Student: The target is single-stranded DNA-binding protein: MTTRIPVTIEGNLTSDPEHGNAESGNEYARFTVAVNDRRLNETTNRWEDVGTVFHRVVVFNQQSRHVADSLRKGDSVIVAGDLRFGTYVDKETGQSRETRDIVADNVGASLKFSDVIVDRSPKANGPAADASGPIATPASYAGAELSR

The starting minibinder is: GLDKTKEDVRELIDEAASLPDNEPAELEVFGEDEDGNILLYNVYIFKGGDSFAVFIFKFVIDDDGIAILQEPFIKTLKSEEEALDYVAKILGIQ

The predicted pose of the binder on its target:
Amino acid sequence: MTTRIPVTIEGNLTSDPEHGNAESGNEYARFTVAVNDRRLNETTNRWEDVGTVFHRVVVFNQQSRHVADSLRKGDSVIVAGDLRFGTYVDKETGQSRETRDIVADNVGASLKFSDVIVDRSPKANGPAADASGPIATPASYAGAELSR
Amino acid sequence: GLDKTKEDVRELIDEAASLPDNEPAELEVFGEDEDGNILLYNVYIFKGGDSFAVFIFKFVIDDDGIAILQEPFIKTLKSEEEALDYVAKILGIQ
């Protein structure tokens, strides 16, 4: 059984995203986000700032390509998705330990600390079959035929 | 030893078959390698028409509890039984 928690996190990539794909076109990107977080101090039973927490993130299919093409180590991002928890028992100590992974629904470049350049060019759909010629201004676009 | 069985993988694939094509069924599998290291597999399966896209991310958990990605396995399979056989093979489940 996998516990899911919808989350929105923000932080910085610790490395360039890893991107992989299969021949069928299924693909993923994985990256880690460094986030400042708070934890329960088991000795004092109070929530404390404990510094940086690292969240592994996976993104699937079309968004994964955008992530791999757009984001690099250090980039500031916002990730909305589902946080998945797992537990295992450390055989040496007998203590329960947690794993965490986020399956992203949406990854955005954050404007909190830096400018972001948005690519406003026409969207490509696989082969360029739907693409028309160069982008024209509205005044120059009259009755254009789809062809390249 | 793994903490999941072949029946657990079959249930995962059945779940994937009932979900929309853009939502994965998910399974987390813990195990141990020959050297006693803790293994973590994150398994994601998407249904695509009559086929199944399988993503398996293998991690080794170090002494500090950090999961270190070793190798991803990605394959599209044409049937539930092929998907089951593939996942069982990668996980080492009989």

All structures and binding outcomes here are computed, not measured.

Relative to the start, is the p.Phe55Thr candidate a tighter or a looser binder?

Tutor: Far looser, by prediction. The binder's Phe55, on strand 3, rests against target Asn26, Glu27, Tyr28 and Phe60. With threonine, no reliable complex emerges, probably because it cannot cover that partly aromatic surface.

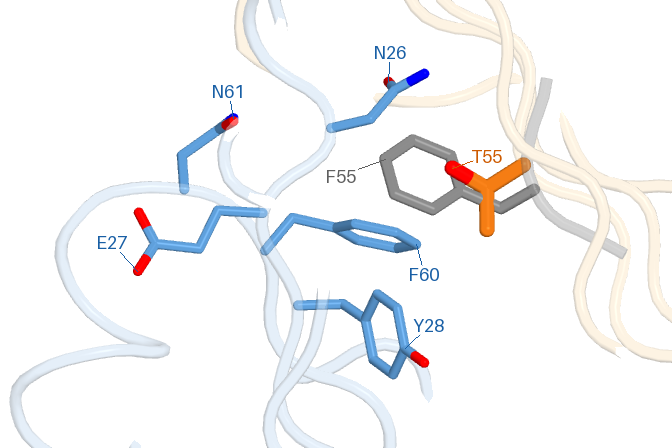
Close-up of p.Phe55Thr, with the old side chain gray, the new one orange, and target Asn26, Glu27, Tyr28 and Phe60 blue. Only one of the repeated predictions is pictured each time, with dashes for its possible hydrogen bonds; the text goes by what most predictions agree on, which may be fewer bonds.

Student: True or false: p.Ile61Asn boosts affinity.

Tutor: False; predicted affinity drops. Ile61, on binder strand 3, leans on target Tyr88, which asparagine only grazes. The ring seems to prefer a nonpolar partner.

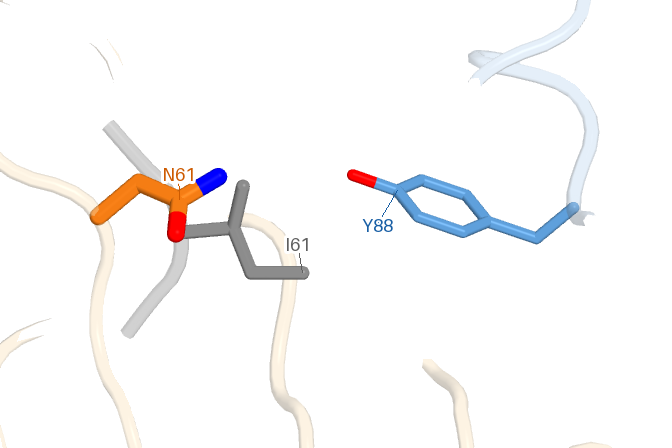
p.Ile61Asn beside target Tyr88, with the old binder overlaid on the new pose.

Student: I'm worried p.Ile74Phe might wreck binding. Should I be?

Tutor: Yes, binding is predicted to worsen greatly. Ile74, on binder strand 4, fits against target Ala22 and Tyr28. Phenylalanine leaves the binding mode uncertain, perhaps because its ring is too bulky.

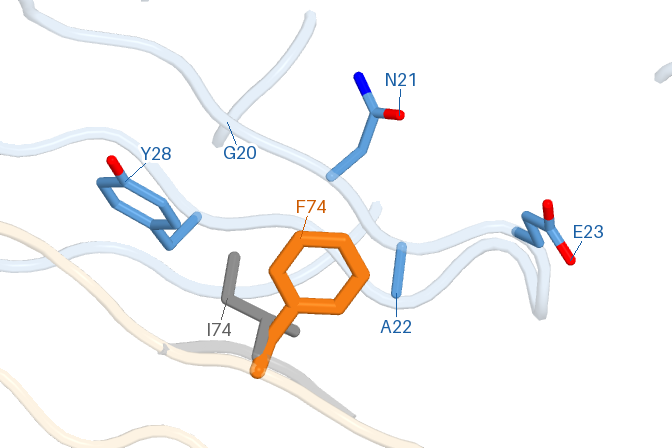
p.Ile74Phe overlaid on the earlier pose, near target Asn21, Ala22 and Tyr28.

Student: Does p.Ile74Ala make a tighter or a looser binder?

Tutor: Neither; modelled affinity is about the same. Alanine keeps target Ala22 but loses Tyr28, while binder Asn42 gains a hydrogen bond to target Arg30. Shrinking this side chain appears tolerable, but the mutation is not kept.

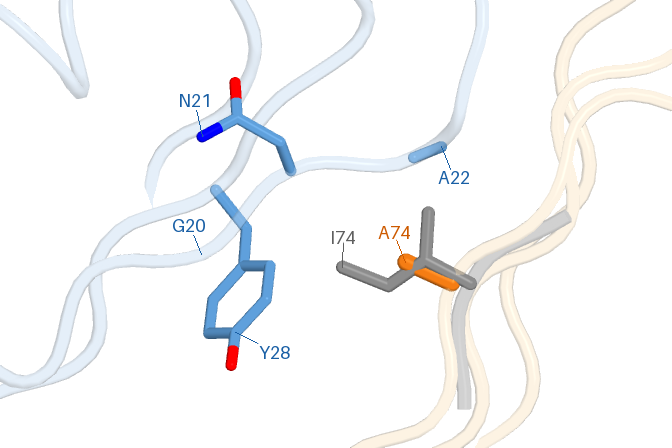
p.Ile74Ala near target Asn21, Ala22 and Tyr28.

Student: True or false: p.Phe55Asp strengthens binding.

Tutor: False; computed affinity falls sharply, and the binder has no dependable placement. Aspartate removes the ring that meets target Tyr28 and Phe60, and may repel target Glu27. Since neutral threonine also fares badly, losing the ring is the likely shared cause.

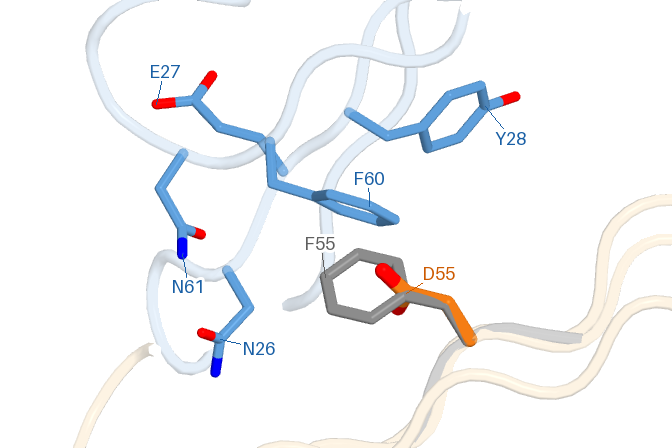
p.Phe55Asp overlaid on the earlier pose, near target Asn26, Glu27, Tyr28 and Phe60.

Student: Should I worry about p.Ile74Tyr?

Tutor: Yes, expect much weaker binding. Isoleucine's fit against target Ala22 and Tyr28 gives way to an uncertain complex. With alanine tolerated and both aromatics disfavored, limited room is a reasonable inference.

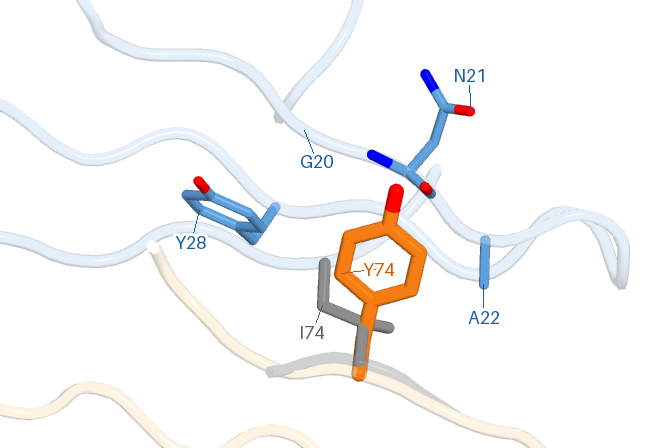
p.Ile74Tyr overlaid on the earlier pose, near target Asn21, Ala22 and Tyr28.

Student: Is the p.Phe57Tyr candidate tighter or looser?

Tutor: Much looser, the predictions say. Phe57, on binder strand 3, nestles among target Tyr28, Arg30, Val58 and Phe60. Tyrosine yields no convincing complex; its hydroxyl may crowd the site or be buried without a partner.

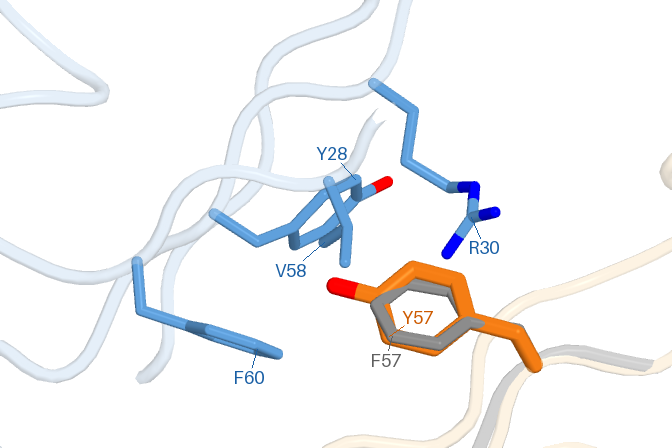
p.Phe57Tyr overlaid on the earlier pose, among target Tyr28, Arg30, Val58 and Phe60.

Student: True or false: p.Asn42Gly raises affinity.

Tutor: False; modelled affinity declines. Asn42, on binder strand 2, brushes target Arg30, Arg56 and Asp101, whereas glycine makes no lasting contact. Glycine's flexibility may also unsettle the strand.

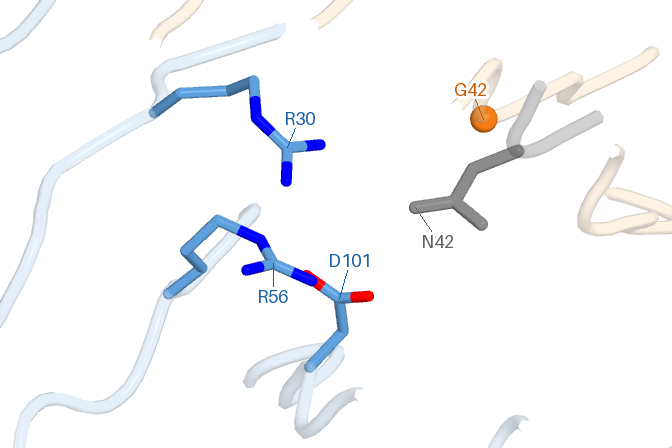
p.Asn42Gly near target Arg30, Arg56 and Asp101.

Student: Could p.Ala67Pro spoil binding?

Tutor: No, it is predicted to enhance it, and this candidate replaces the start as the working design. Both residues, on binder strand 4, lie against target Arg56, and binder Glu26 loses its salt bridge to target Arg4, so the contacts don't explain the gain. Proline might stiffen the backbone in a useful shape.

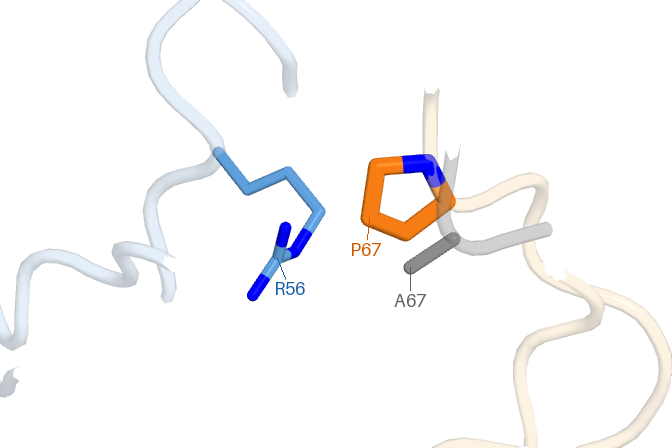
p.Ala67Pro beside target Arg56.

Student: Relative to that working design, is p.Ser18Glu tighter or looser?

Tutor: Neither; predicted affinity roughly matches. This position is on binder helix 1, where neither residue steadily touches the target. Serine stays.

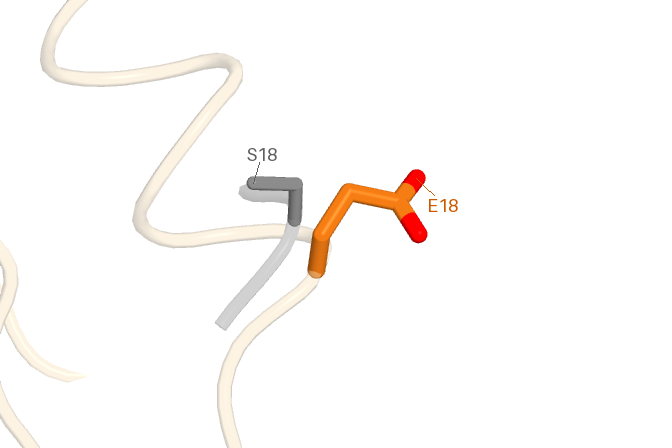
p.Ser18Glu, with no target residue close enough to draw.

Student: True or false: p.Phe46Met improves affinity.

Tutor: False; computed affinity stays about level. Phe46, on binder strand 2, meets target Asn26 and Phe60. Methionine retains Phe60 while contacts shift elsewhere, suggesting that another hydrophobic side chain can serve. The working design keeps phenylalanine.

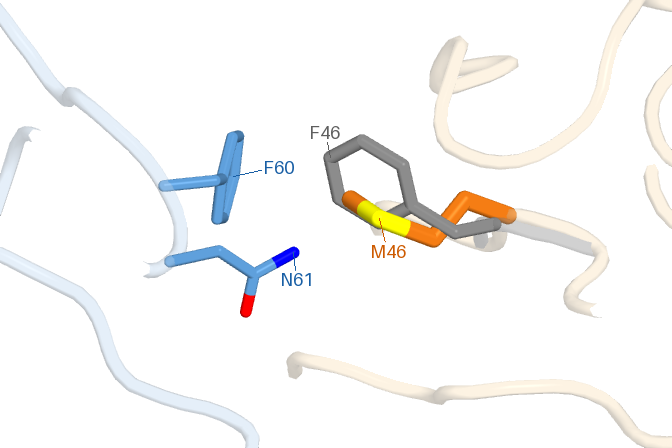
p.Phe46Met near target Phe60 and Asn61, with the old binder overlaid on the new pose.

Student: Should I fear for binding with p.Glu28Lys?

Tutor: No, predicted binding improves, and the mutation joins p.Ala67Pro in the working design. Glu28, on binder strand 1, hydrogen-bonds to target Thr99 and the Gly86 backbone. Lysine instead lies along target Arg84, Phe85 and Gly86 and forms a salt bridge with Asp101. That probably outweighs the lost hydrogen bonds, including the one from binder Tyr44 to target Asp101.

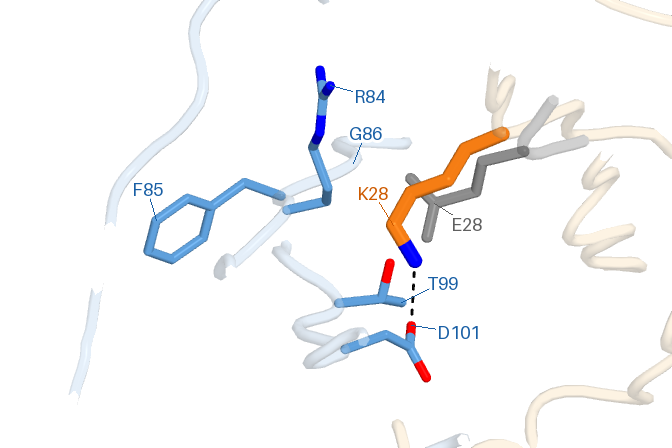
p.Glu28Lys with target Arg84, Phe85, Gly86, Thr99 and Asp101.

Student: Does p.Ile68Phe tighten or loosen binding?

Tutor: It loosens predicted binding greatly. Ile68, on binder strand 4, has no persistent target partner. Phenylalanine skims target Arg38, and the binder docks differently. The local contacts don't explain that shift.

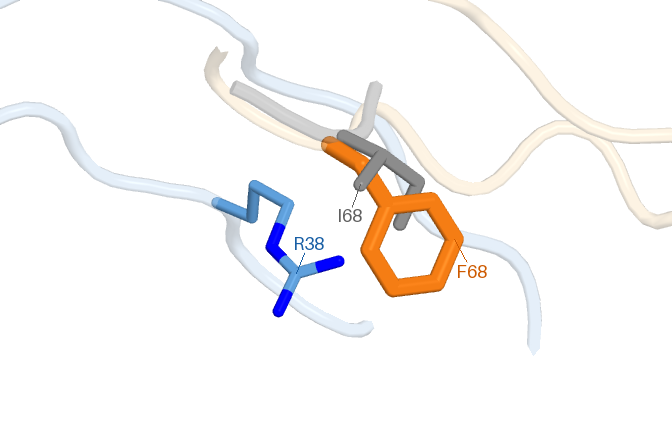
p.Ile68Phe near target Arg38, with the old binder overlaid on the new pose.

Student: True or false: p.Ile38Trp increases affinity.

Tutor: False; modelled affinity drops steeply. Ile38, on binder strand 2, touches target Tyr88, and tryptophan also reaches Val89, Asp90 and Lys91. Wider contact need not mean a better fit: the large ring may strain this part of the interface.

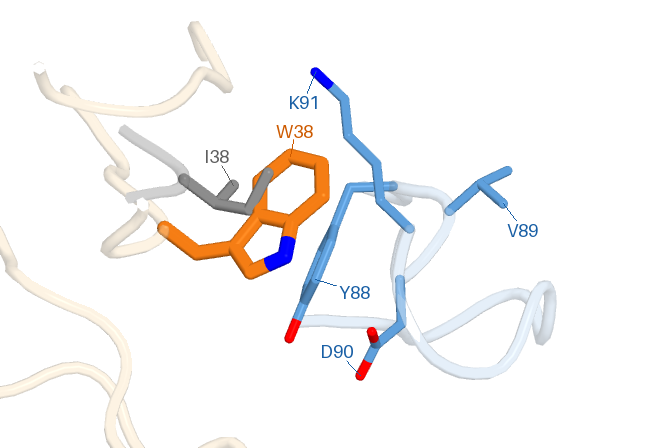
p.Ile38Trp with target Tyr88, Val89, Asp90 and Lys91.

Student: Is p.Ser18Glu a worry now that the working design carries p.Glu28Lys/p.Ala67Pro?

Tutor: No, it seems to leave predicted binding alone. Again, neither residue holds a contact with the target, and serine stays.

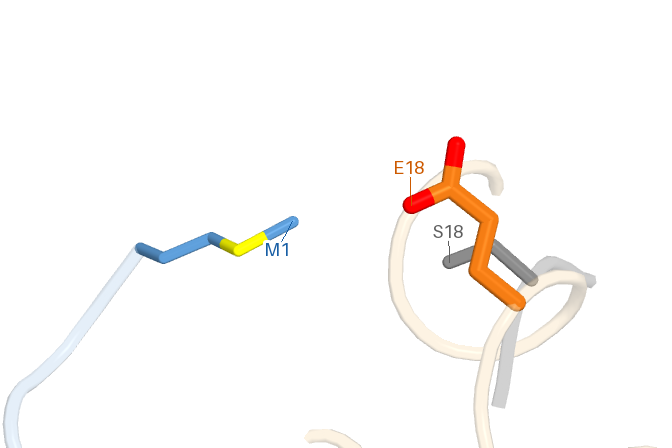
p.Ser18Glu with target Met1.

Student: Is the p.Ile61Asp candidate tighter or looser?

Tutor: It is computed to be far looser. Aspartate trades packing against target Tyr88 for a salt bridge with Arg97. Binder Phe30, Phe59 and Asp64 also lose their contacts with target Thr99, Arg30 and Arg97, respectively. As with asparagine, a polar group seems a poor substitute for isoleucine.

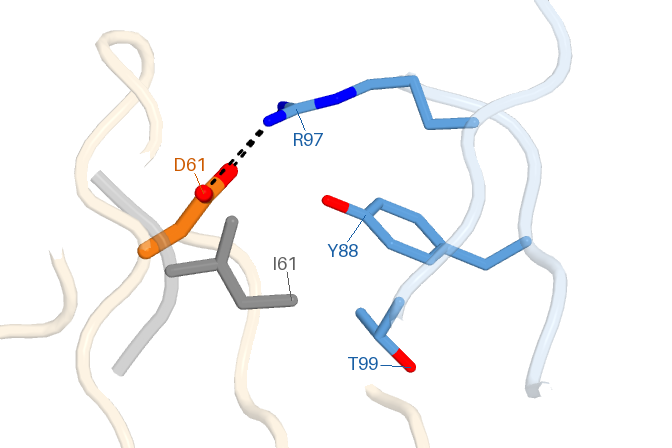
p.Ile61Asp with target Tyr88, Arg97 and Thr99.

Student: True or false: p.Pro67Asp boosts affinity.

Tutor: False; predicted affinity goes down. Aspartate loses proline's contact with target Arg56 and, despite their opposite charges, forms no steady salt bridge. Binder Asp63 also comes near target Asp90, and binder Asp64 loses its backbone hydrogen bond to target Arg97. This fits the idea that proline holds the region in shape.

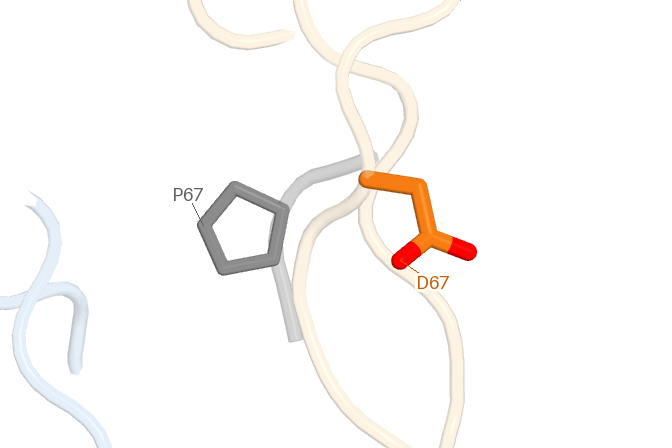
p.Pro67Asp, with the old binder overlaid on the new pose and no target residue close enough to draw.

Student: I'm worried p.Glu23Lys might hurt binding. Should I be?

Tutor: No, binding is expected to strengthen, and the mutation is kept. In a binder loop, Glu23 pairs with target Arg4, while lysine forms salt bridges with target Asp82 and Asp105. Binder Glu26 regains its bridge to target Arg4 and, along with binder Pro24, settles against target Val103. The charges appear better matched this way.

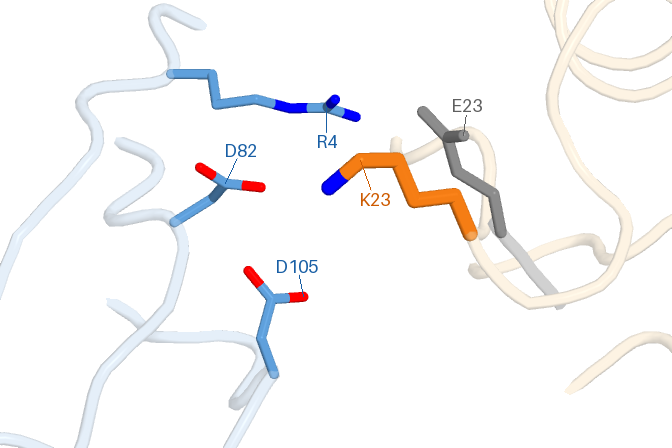
p.Glu23Lys with target Arg4, Asp82 and Asp105.

Student: Which candidate ranks highest overall?

Tutor: The one carrying p.Glu23Lys/p.Glu28Lys/p.Ala67Pro, which is predicted to bind far better than the start and has a confidently modelled interface.

Its sequence is: GLDKTKEDVRELIDEAASLPDNKPAELKVFGEDEDGNILLYNVYIFKGGDSFAVFIFKFVIDDDGIPILQEPFIKTLKSEEEALDYVAKILGIQ

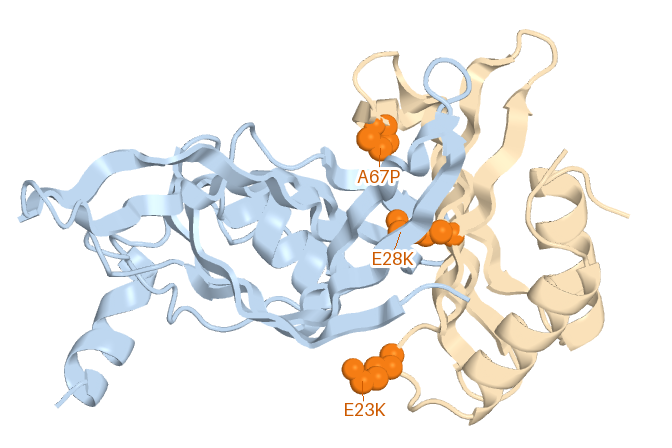
The whole final complex, with the target pale blue, the binder pale orange and side chains that differ from the start as orange spheres.

Student: What does this target want from a binder?

Tutor: The predictions favor a sheet with a hydrophobic center. Keep binder Phe55 and Phe57 against the target surface around Tyr28 and Phe60, and binder Ile38 and Ile61 against target Tyr88. Around that center, they favor binder Lys23 facing target Asp82 and Asp105, binder Lys28 facing target Asp101, and binder Pro67 beside target Arg56. The binder tolerates methionine at 46, alanine at 74 and glutamate at 18, without clear gain.

They disfavor small polar residues at binder position 55, an added hydroxyl at 57, polar residues at 61, glycine at 42 and aspartate at 67. They also argue against replacing the binder's isoleucines at 38, 68 or 74 with bulky aromatic rings.